Designing an antibody Fv against structural protein P5

The binder covers a patch of structural protein P5, a bacterial target, made of a helix end, the loop that follows it, the start of the next helix and a neighboring helical stretch. The structures and binding outcomes described here all come from calculation, and none has been measured.

Target sequence, which may be one domain of the protein: MTKPTRAPRGIRNHNPGNLEDNNTPWLGRAGNDGRYLIFTRPEYGLRALYKVLLTYRYKYNVNTVEGILHRWAPPVENDTNAYVKHVAQKLGVLPHTPLSMEDYPALVKAIVLHENGVQPYSDEVIAHAIALAR

Starting Fv: VH: QVQLQQSGADLVRPGASVKLSCTASGFDYTLRIMHWVKQRPEQGLEWIGRINTNTGETKYAPKFQDKATLTADTSSNTAYLQLSSLTSEDTAVYYCGRGKDIHSWGQGTTLTVSS VL: DIVMTQSQKLMSTSVGDRVSITCKASQIVENFLAWYQQKPGQSPKPLIYLAKKRNTGVPDRFTGSGSGTDFTLTINNVQSDDLADYFCLQSYVSPYTFGAGTKLELK

The predicted pose of the binder on its target:
């Protein structure tokens, strides 16, 4: 252990998207903490987050901050409007602006920041995780 | 309806640095993604880079990575392009543009680099 | 880098004609394609965004079509005020890249 304790749950679990365990056979899955997935390395948890966003984009044709976050964090359990505002501001776009693929590293970072209160990953780690999802 | 007002024409010596400005005003004048574009008659339009004015995050075209520095000042709604180590190849018109698909353009700033 | 090719460098036309200006991307850019008009001494004027949507104030005789790699700007009922350079831009991935332009002139 080279780092101090007290990281948020998502950071400790290497699951910065706080994905729930639902039988999906994610690469790098190491288990769960009773509800949320645990990954062996942060790159796999970031990869899983990114893969969900790709499913929204290509399978469901969802490519706006508003559309993505209404699916990612439905209003019934979340303050989705505040989430949309926070992420759209971080990307410098309007909630309904269509995103291109170049926006997705920033989108991943903004989601990690909102989910955990901190975004501890370098651009190199984010790029590596995205490359693993090829 | 956002209006982008750029700084005036400039004449500078080789080897110097220059800082060009772009100020946003009008309805919804808040800066978001701001781009800079270089135009020369023989080389057309070249994208220099962009800045997210909310976070300070930048991206540069590789050609401009050691030439250009993008900054922004949200208190004055102004974005800046700094060009360093000027040569005659930097003589051009420089535009700022706003939004992901560049749906608003400034009027352009003519930079002349001459000894 | 994605290369944007406008194979027509110069087009001669007459008032009232229909012209089509093409732009081809070397890689898929989905619909992240914009069209601009530029007259001498002026900044680019936005015409079309997201391949097909007209910017505010653009006459409906300007239409954009295409997706993926092949895009077209069509000008119906050409007016003398339409004589200008026309550029495409992809905003799908950095670096953003422009076509070299198509100059529209009167016969």
């Amino acid at each position: 252990m080279t780092k101090p304790t007290r990281a948020p749950r998502g950071i400790r679990n290497h699951n910065p998207g706080n994905l729930e365990d639902n039988n999906t056979p994610w690469l790098g899955r190491a288990g769960n903490d009773g509800r949320y997935l645990i990954f062996t390395r942060p790159e796999y948890g970031l990869r899983a987050l990114y893969k969900v966003l790709l499913t929204y984009r290509y399978k469901y044709n969802v490519n706006t901050v508003e559309g993505i976050l209404h699916r990612w964090a439905p209003p019934v359990e979340n303050d989705t409007n505040a989430y949309v505002k926070h992420v759209a501001q971080k990307l410098g776009v309007l909630p309904h602006t269509p995103l291109s693929m170049e926006d997705y590293p920033a989108l991943v970072k903004a989601i990690v920041l909102h989910e955990n209160g901190v975004q501890p990953y370098s651009d190199e780690v984010i790029a590596h995780a995205i490359a693993l999802a090829r | 309806q956002v209006q982008l007002q750029q700084s005036g024409a400039d004449l500078v010596r080789p080897g110097a640095s220059v800082k060009l400005s772009c100020t946003a005003s009008g309805f919804d004048y808040t800066l978001r993604i701001m781009h800079w574009v270089k135009q020369r008659p023989e080389q057309g339009l070249e994208w220099i880079g962009r800045i997210n004015t909310n976070t300070g995050e930048t991206k540069y075209a590789p050609k401009f990575q050691d030439k250009a520095t993008l900054t922004a000042d949200t208190s004055s709604n102004t974005a800046y392009l700094q060009l360093s180590s000027l040569t005659s190849e930097d003589t051009a018109v420089y535009y700022c543009g706003r939004g992901k698909d560049i749906h608003s353009w400034g009027q352009g700033t003519t930079l002349t680099v001459s000894s | 880098d994605i290369v944007m090719t406008q194979s027509q460098k110069l087009m001669s036309t007459s008032v009232g004609d229909r012209v089509s200006i093409t732009c081809k991307a070397s890689q898929i850019v989905e619909n992240f394609l914009a069209w601009y008009q530029q007259k001498p001494g002026q900044s680019p004027k936005p015409l079309i965004y997201l391949a097909k949507k007209r910017n505010t104030g653009v006459p409906d005789r300007f239409t954009g079509s295409g997706s993926g790699t092949d895009f077209t700007l069509t000008i119906n009922n050409v007016q003398s005020d339409d004589l200008a350079d026309y550029f495409c831009l992809q905003s799908y991935v950095s670096p953003y890249t422009f076509g070299a332009g198509t100059k529209l002139e009167l016969k």

Residues are numbered sequentially along each chain, not by an antibody numbering scheme. Binder residues are marked heavy-chain or light-chain. Each candidate is made from, and compared with, the parent sequence, meaning the best design so far.

What does light-chain E30→N, in CDR-L1, do to predicted affinity?

Result: It falls sharply, and the change is dropped. The glutamate forms a salt bridge with target R57, while the asparagine candidate has no reliably modelled complex. A shorter, neutral amide cannot pair with arginine's charge, which suggests that the bridge matters.

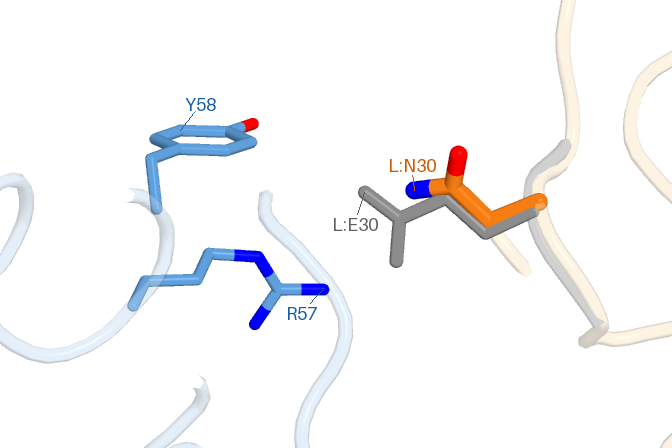
Light-chain E30→N, laid onto the parent's pose near target R57 and Y58, with the old side chain gray, the new one orange and target residues blue. The close-ups each come from a single predicted structure, whose polar contacts are dashed; the text counts only contacts that most of the models share.

How does light-chain F32→Y, also in CDR-L1, fare?

Result: The calculation strongly disfavors it. The phenylalanine lies against target P98, L99 and S100, but the tyrosine candidate cannot be placed with confidence. The only addition is a hydroxyl, so this site may tolerate little extra size or polarity.

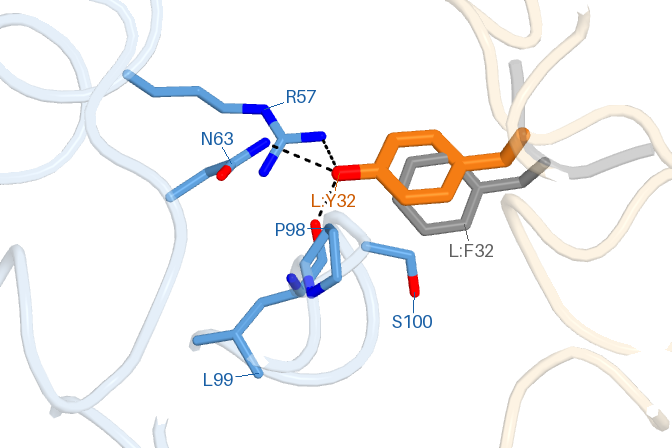
Light-chain F32→Y with target R57, N63, P98, L99 and S100.

What follows from heavy-chain N54→R in CDR-H2?

Result: Predicted affinity is much lower. The asparagine rests against target Q89 and hydrogen-bonds to its backbone. With arginine, no dependable binding geometry emerges; a long, charged side chain may be hard to accommodate at this helix end.

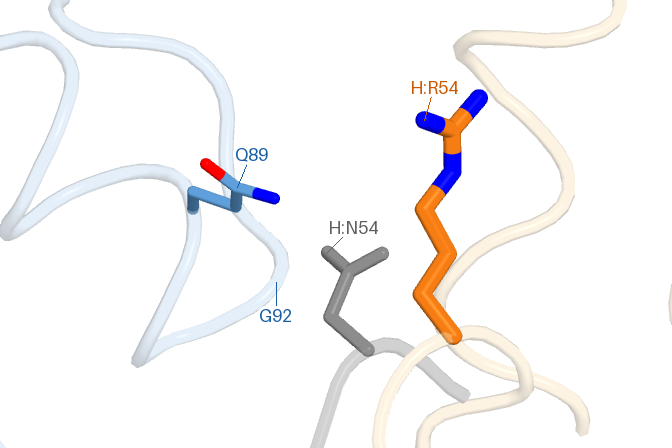
Heavy-chain N54→R with target Q89 and G92.

And heavy-chain T55→K, one position along?

Result: This candidate scores far below the parent sequence. The threonine touches target K90, so its replacement would bring two positive charges together. Repulsion is plausible, though the new complex is too uncertain to show it.

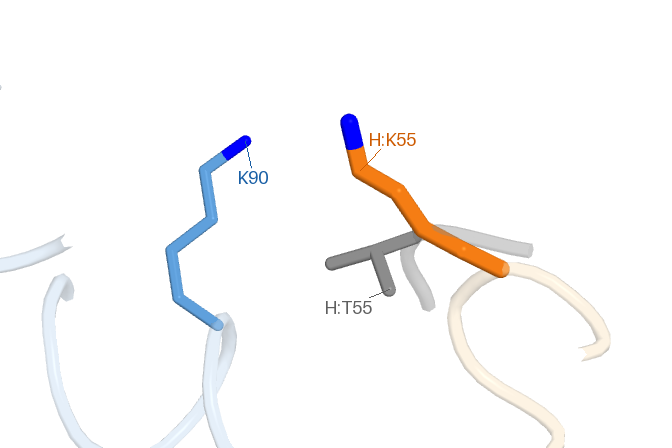
Heavy-chain T55→K with target K90.

What happens when heavy-chain I33→V, in CDR-H1, is combined with heavy-chain N54→Q?

Result: The pair is predicted to be neutral, and the parent sequence stays. Valine keeps isoleucine's contact with target G92. Glutamine still touches target Q89 but lacks the backbone hydrogen bond. That bond appears dispensable, although the two changes could be offsetting each other.

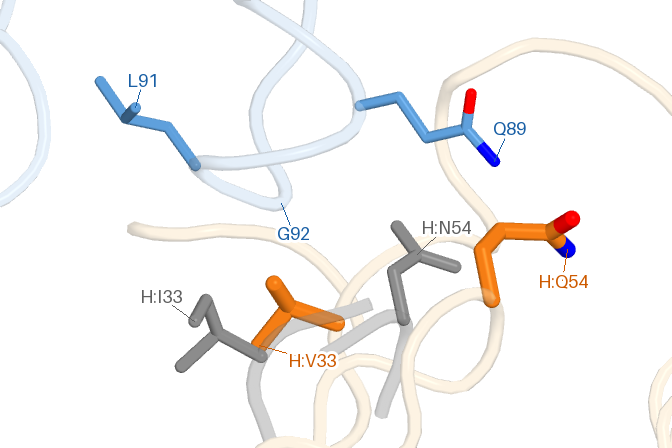
Heavy-chain I33→V and N54→Q with target Q89, L91 and G92.

How does the calculation treat light-chain F32→W?

Result: The change is predicted to be severely deleterious. The model no longer settles on a pose, so nothing can be seen to replace the phenylalanine's contacts with target P98, L99 and S100. As with tyrosine, a larger ring with a polar group seems a poor match for this loop.

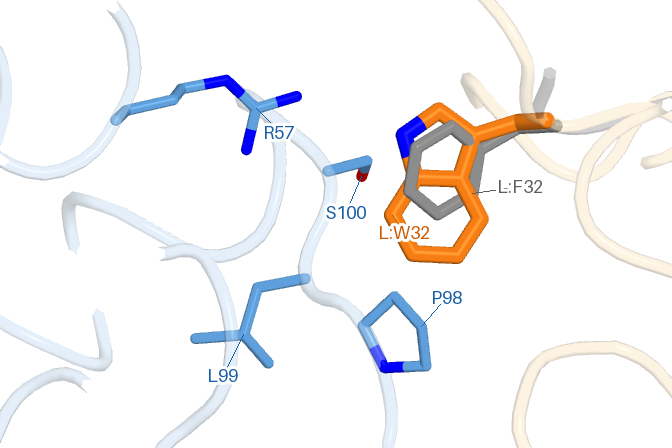
Light-chain F32→W with target R57, P98, L99 and S100.

What about heavy-chain I33→T together with light-chain V93→A in CDR-L3?

Result: Predicted affinity is about the same, and neither change is kept. Threonine trades isoleucine's packing for a hydrogen bond to the backbone of target G92, while heavy-chain N54 loses its bond to target Q89. The gain and loss may cancel. Light-chain position 93 only grazes target E102 with either residue.

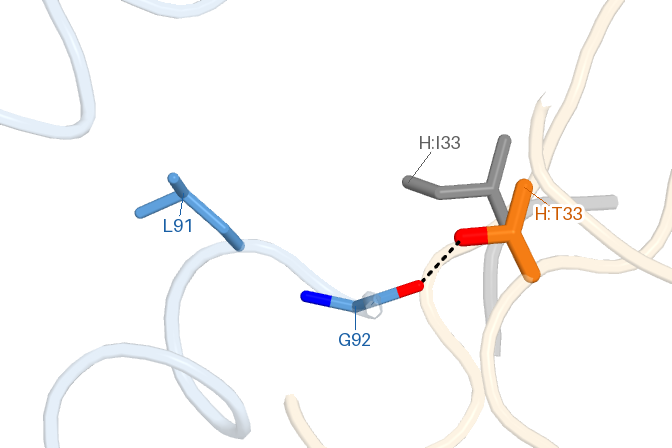
Heavy-chain I33→T with target L91 and G92.

Where does heavy-chain I33→Y leave the design?

Result: It scores far below the parent sequence, with no trustworthy pose. Isoleucine, valine and threonine all fit beside target G92. Glycine has no side chain and lets a partner approach closely, so a tyrosine ring probably demands more room than there is.

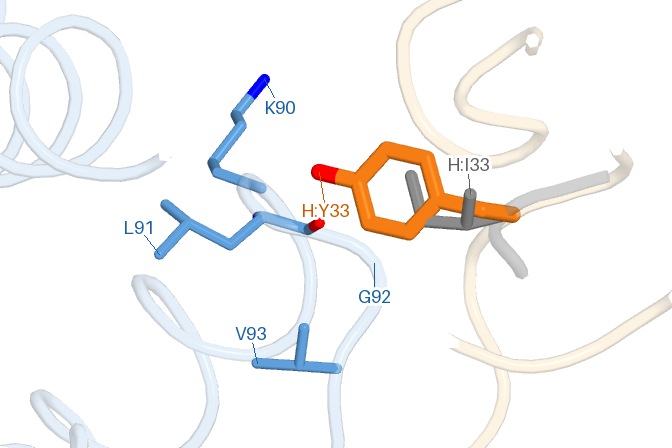
Heavy-chain I33→Y, laid onto the parent's pose, with target K90, L91, G92 and V93.

What is the effect of heavy-chain I33→L with light-chain V93→K?

Result: Predicted affinity rises, and both changes enter the parent sequence. Leucine keeps the packing against target G92 and adds a hydrogen bond between the two backbones. Branching farther from the main chain than isoleucine may let it sit better. The lysine only brushes target E102, as valine did, though opposite charges could attract at a distance. Neither change is tested alone, so the credit stays shared.

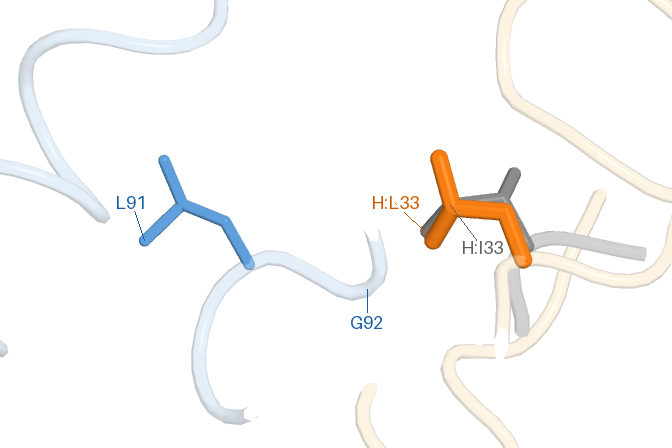
Heavy-chain I33→L with target L91 and G92.

How does heavy-chain N52→K in CDR-H2 compare?

Result: It is heavily disfavored by the calculation. The asparagine hydrogen-bonds to the backbone of target K90, whereas the lysine candidate yields no credible complex. Lysine probably overshoots that short bond, and it is the third positive residue to fare badly in this CDR.

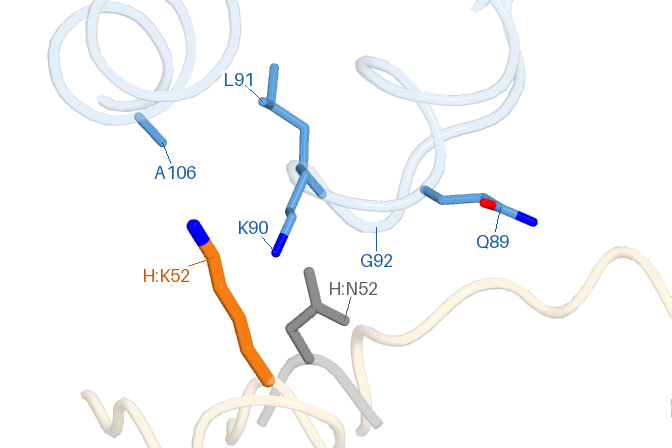
Heavy-chain N52→K with target Q89, K90, L91, G92 and A106.

What does heavy-chain T30→P in CDR-H1 do?

Result: Predicted affinity is lower, and threonine stays. Neither residue makes a steady contact with the target, so contacts do not explain the drop. Proline restricts the backbone and might disturb the loop carrying heavy-chain L33.

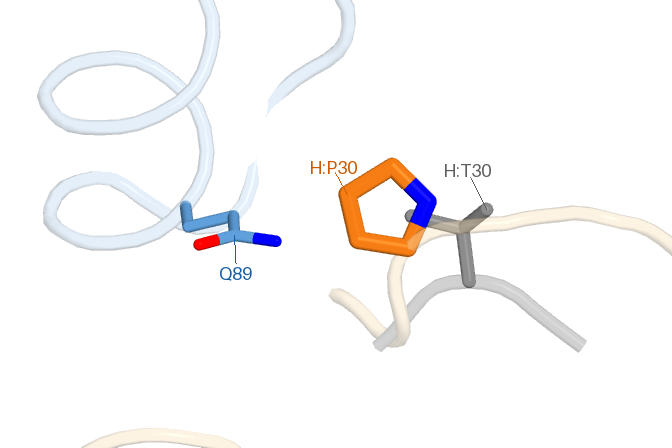
Heavy-chain T30→P with target Q89.

What comes of light-chain E30→G?

Result: Predicted affinity falls steeply, and the binding arrangement becomes uncertain. Glycine, like asparagine, cannot make the salt bridge with target R57. Two different replacements with the same outcome strengthen the inference that the negative charge is needed.

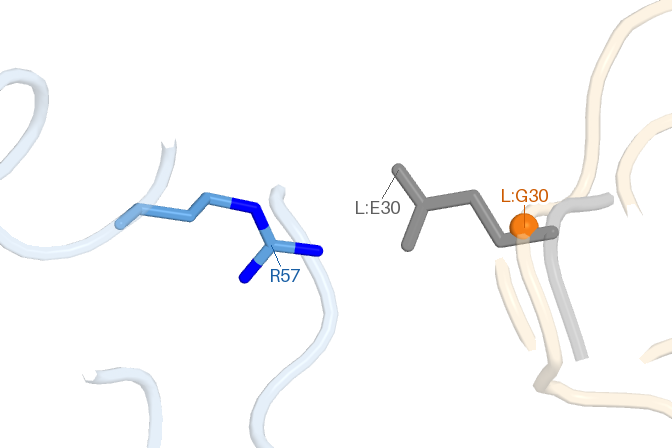
Light-chain E30→G with target R57.

How is heavy-chain H103→D in CDR-H3 judged?

Result: It is predicted to be beneficial and joins the parent sequence. Neither histidine nor aspartate touches the target consistently. Elsewhere, heavy-chain K100 gains packing against target S100, and heavy-chain E57 loses a salt bridge with target K109. An indirect effect on the shape of CDR-H3 is possible, but the contacts give no clear reason.

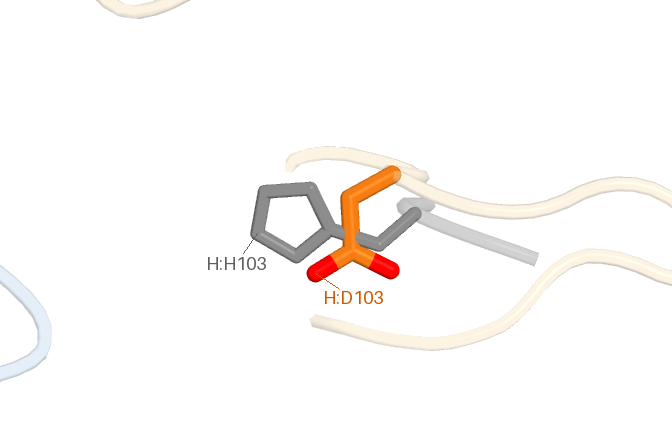
Heavy-chain H103→D, with no target residue close enough to be drawn.

What is the outcome of light-chain S94→N in CDR-L3?

Result: The candidate scores below the parent sequence and is set aside. The serine hydrogen-bonds to target E102 through both backbone and side chain, while asparagine hardly reaches it. Heavy-chain K59 also loses its salt bridge to that glutamate. The larger amide seems to upset the network around it.

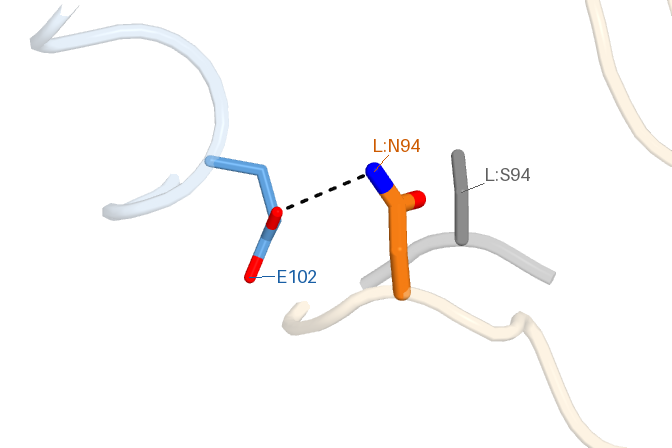
Light-chain S94→N with target E102.

What does the calculation make of heavy-chain R32→G in CDR-H1?

Result: The change is favored and is carried forward. The arginine lies against target L94, whereas glycine only skims target G92, and heavy-chain K100 loses its packing with target S100. These lost contacts do not explain the gain. Perhaps a large charged group is awkward beside a leucine, or glycine lets the loop relax.

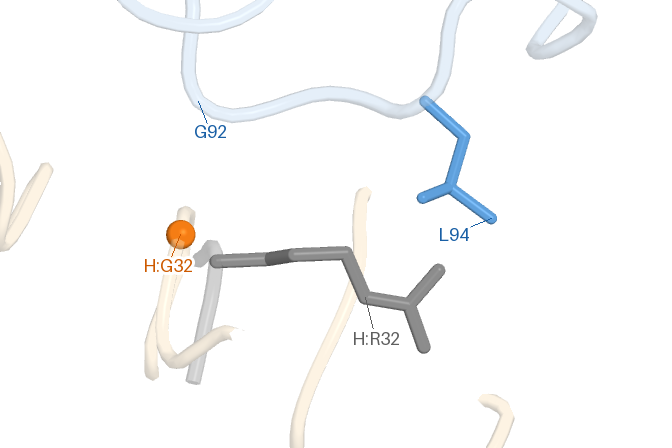
Heavy-chain R32→G with target G92 and L94.

What happens with light-chain F32→Y and light-chain K93→R together?

Result: Predicted affinity is far lower, and the parent sequence stands. Tyrosine keeps the ring's contacts with target P98, L99 and S100 and adds hydrogen bonds to target R57 and the backbone of target L99. Arginine, like lysine, scarcely meets target E102, and heavy-chain K100 regains its packing with target S100. The contacts do not account for the fall. Tyrosine is the likelier cause, since it also fared badly alone, and extra hydrogen bonds evidently do not guarantee a better prediction.

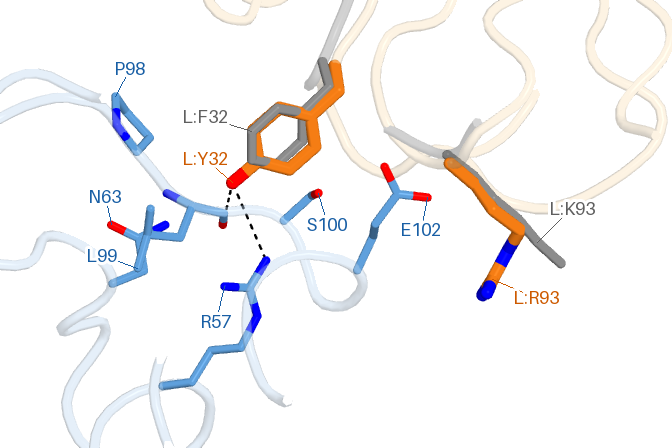
Light-chain F32→Y and K93→R with target R57, N63, P98, L99, S100 and E102.

The best design carries heavy-chain R32→G, I33→L and H103→D, plus light-chain V93→K. It scores far above the starting Fv, and its interface is predicted with confidence.

Final Fv: VH: QVQLQQSGADLVRPGASVKLSCTASGFDYTLGLMHWVKQRPEQGLEWIGRINTNTGETKYAPKFQDKATLTADTSSNTAYLQLSSLTSEDTAVYYCGRGKDIDSWGQGTTLTVSS VL: DIVMTQSQKLMSTSVGDRVSITCKASQIVENFLAWYQQKPGQSPKPLIYLAKKRNTGVPDRFTGSGSGTDFTLTINNVQSDDLADYFCLQSYKSPYTFGAGTKLELK

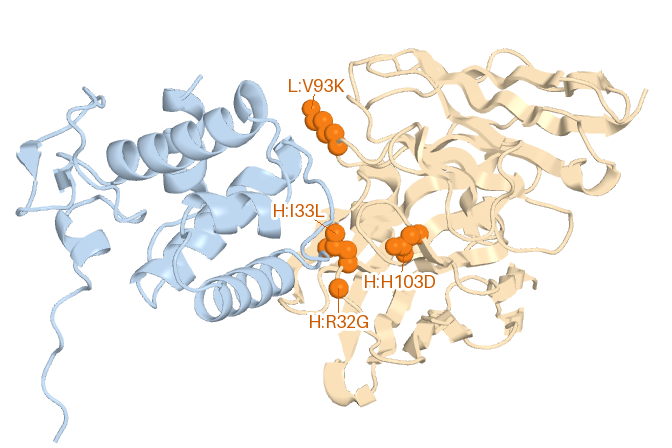
The final complex, with the target pale blue, the binder pale orange and side chains that differ from the start as orange spheres.

The predictions favor compact side chains around the target's Q89–G92 helix end: leucine at heavy-chain 33, asparagine at 52 and 54, and threonine at 55. Along the target's P98–S100 loop they favor phenylalanine at light-chain 32, accompanied by light-chain L50 and Y92, which were never varied. Charges pair up around these contacts, with light-chain E30 meeting target R57, heavy-chain K100 meeting target D103, and heavy-chain K59 joining the small hydroxyl of light-chain S94 at target E102. Glycine at heavy-chain 32 and aspartate at heavy-chain 103 are also favored, for less clear reasons.

The calculation argues against long positive side chains at heavy-chain 52, 54 and 55, a bulky ring at heavy-chain 33 and proline at heavy-chain 30. It also disfavors removing the charge at light-chain 30, or enlarging light-chain F32 or S94.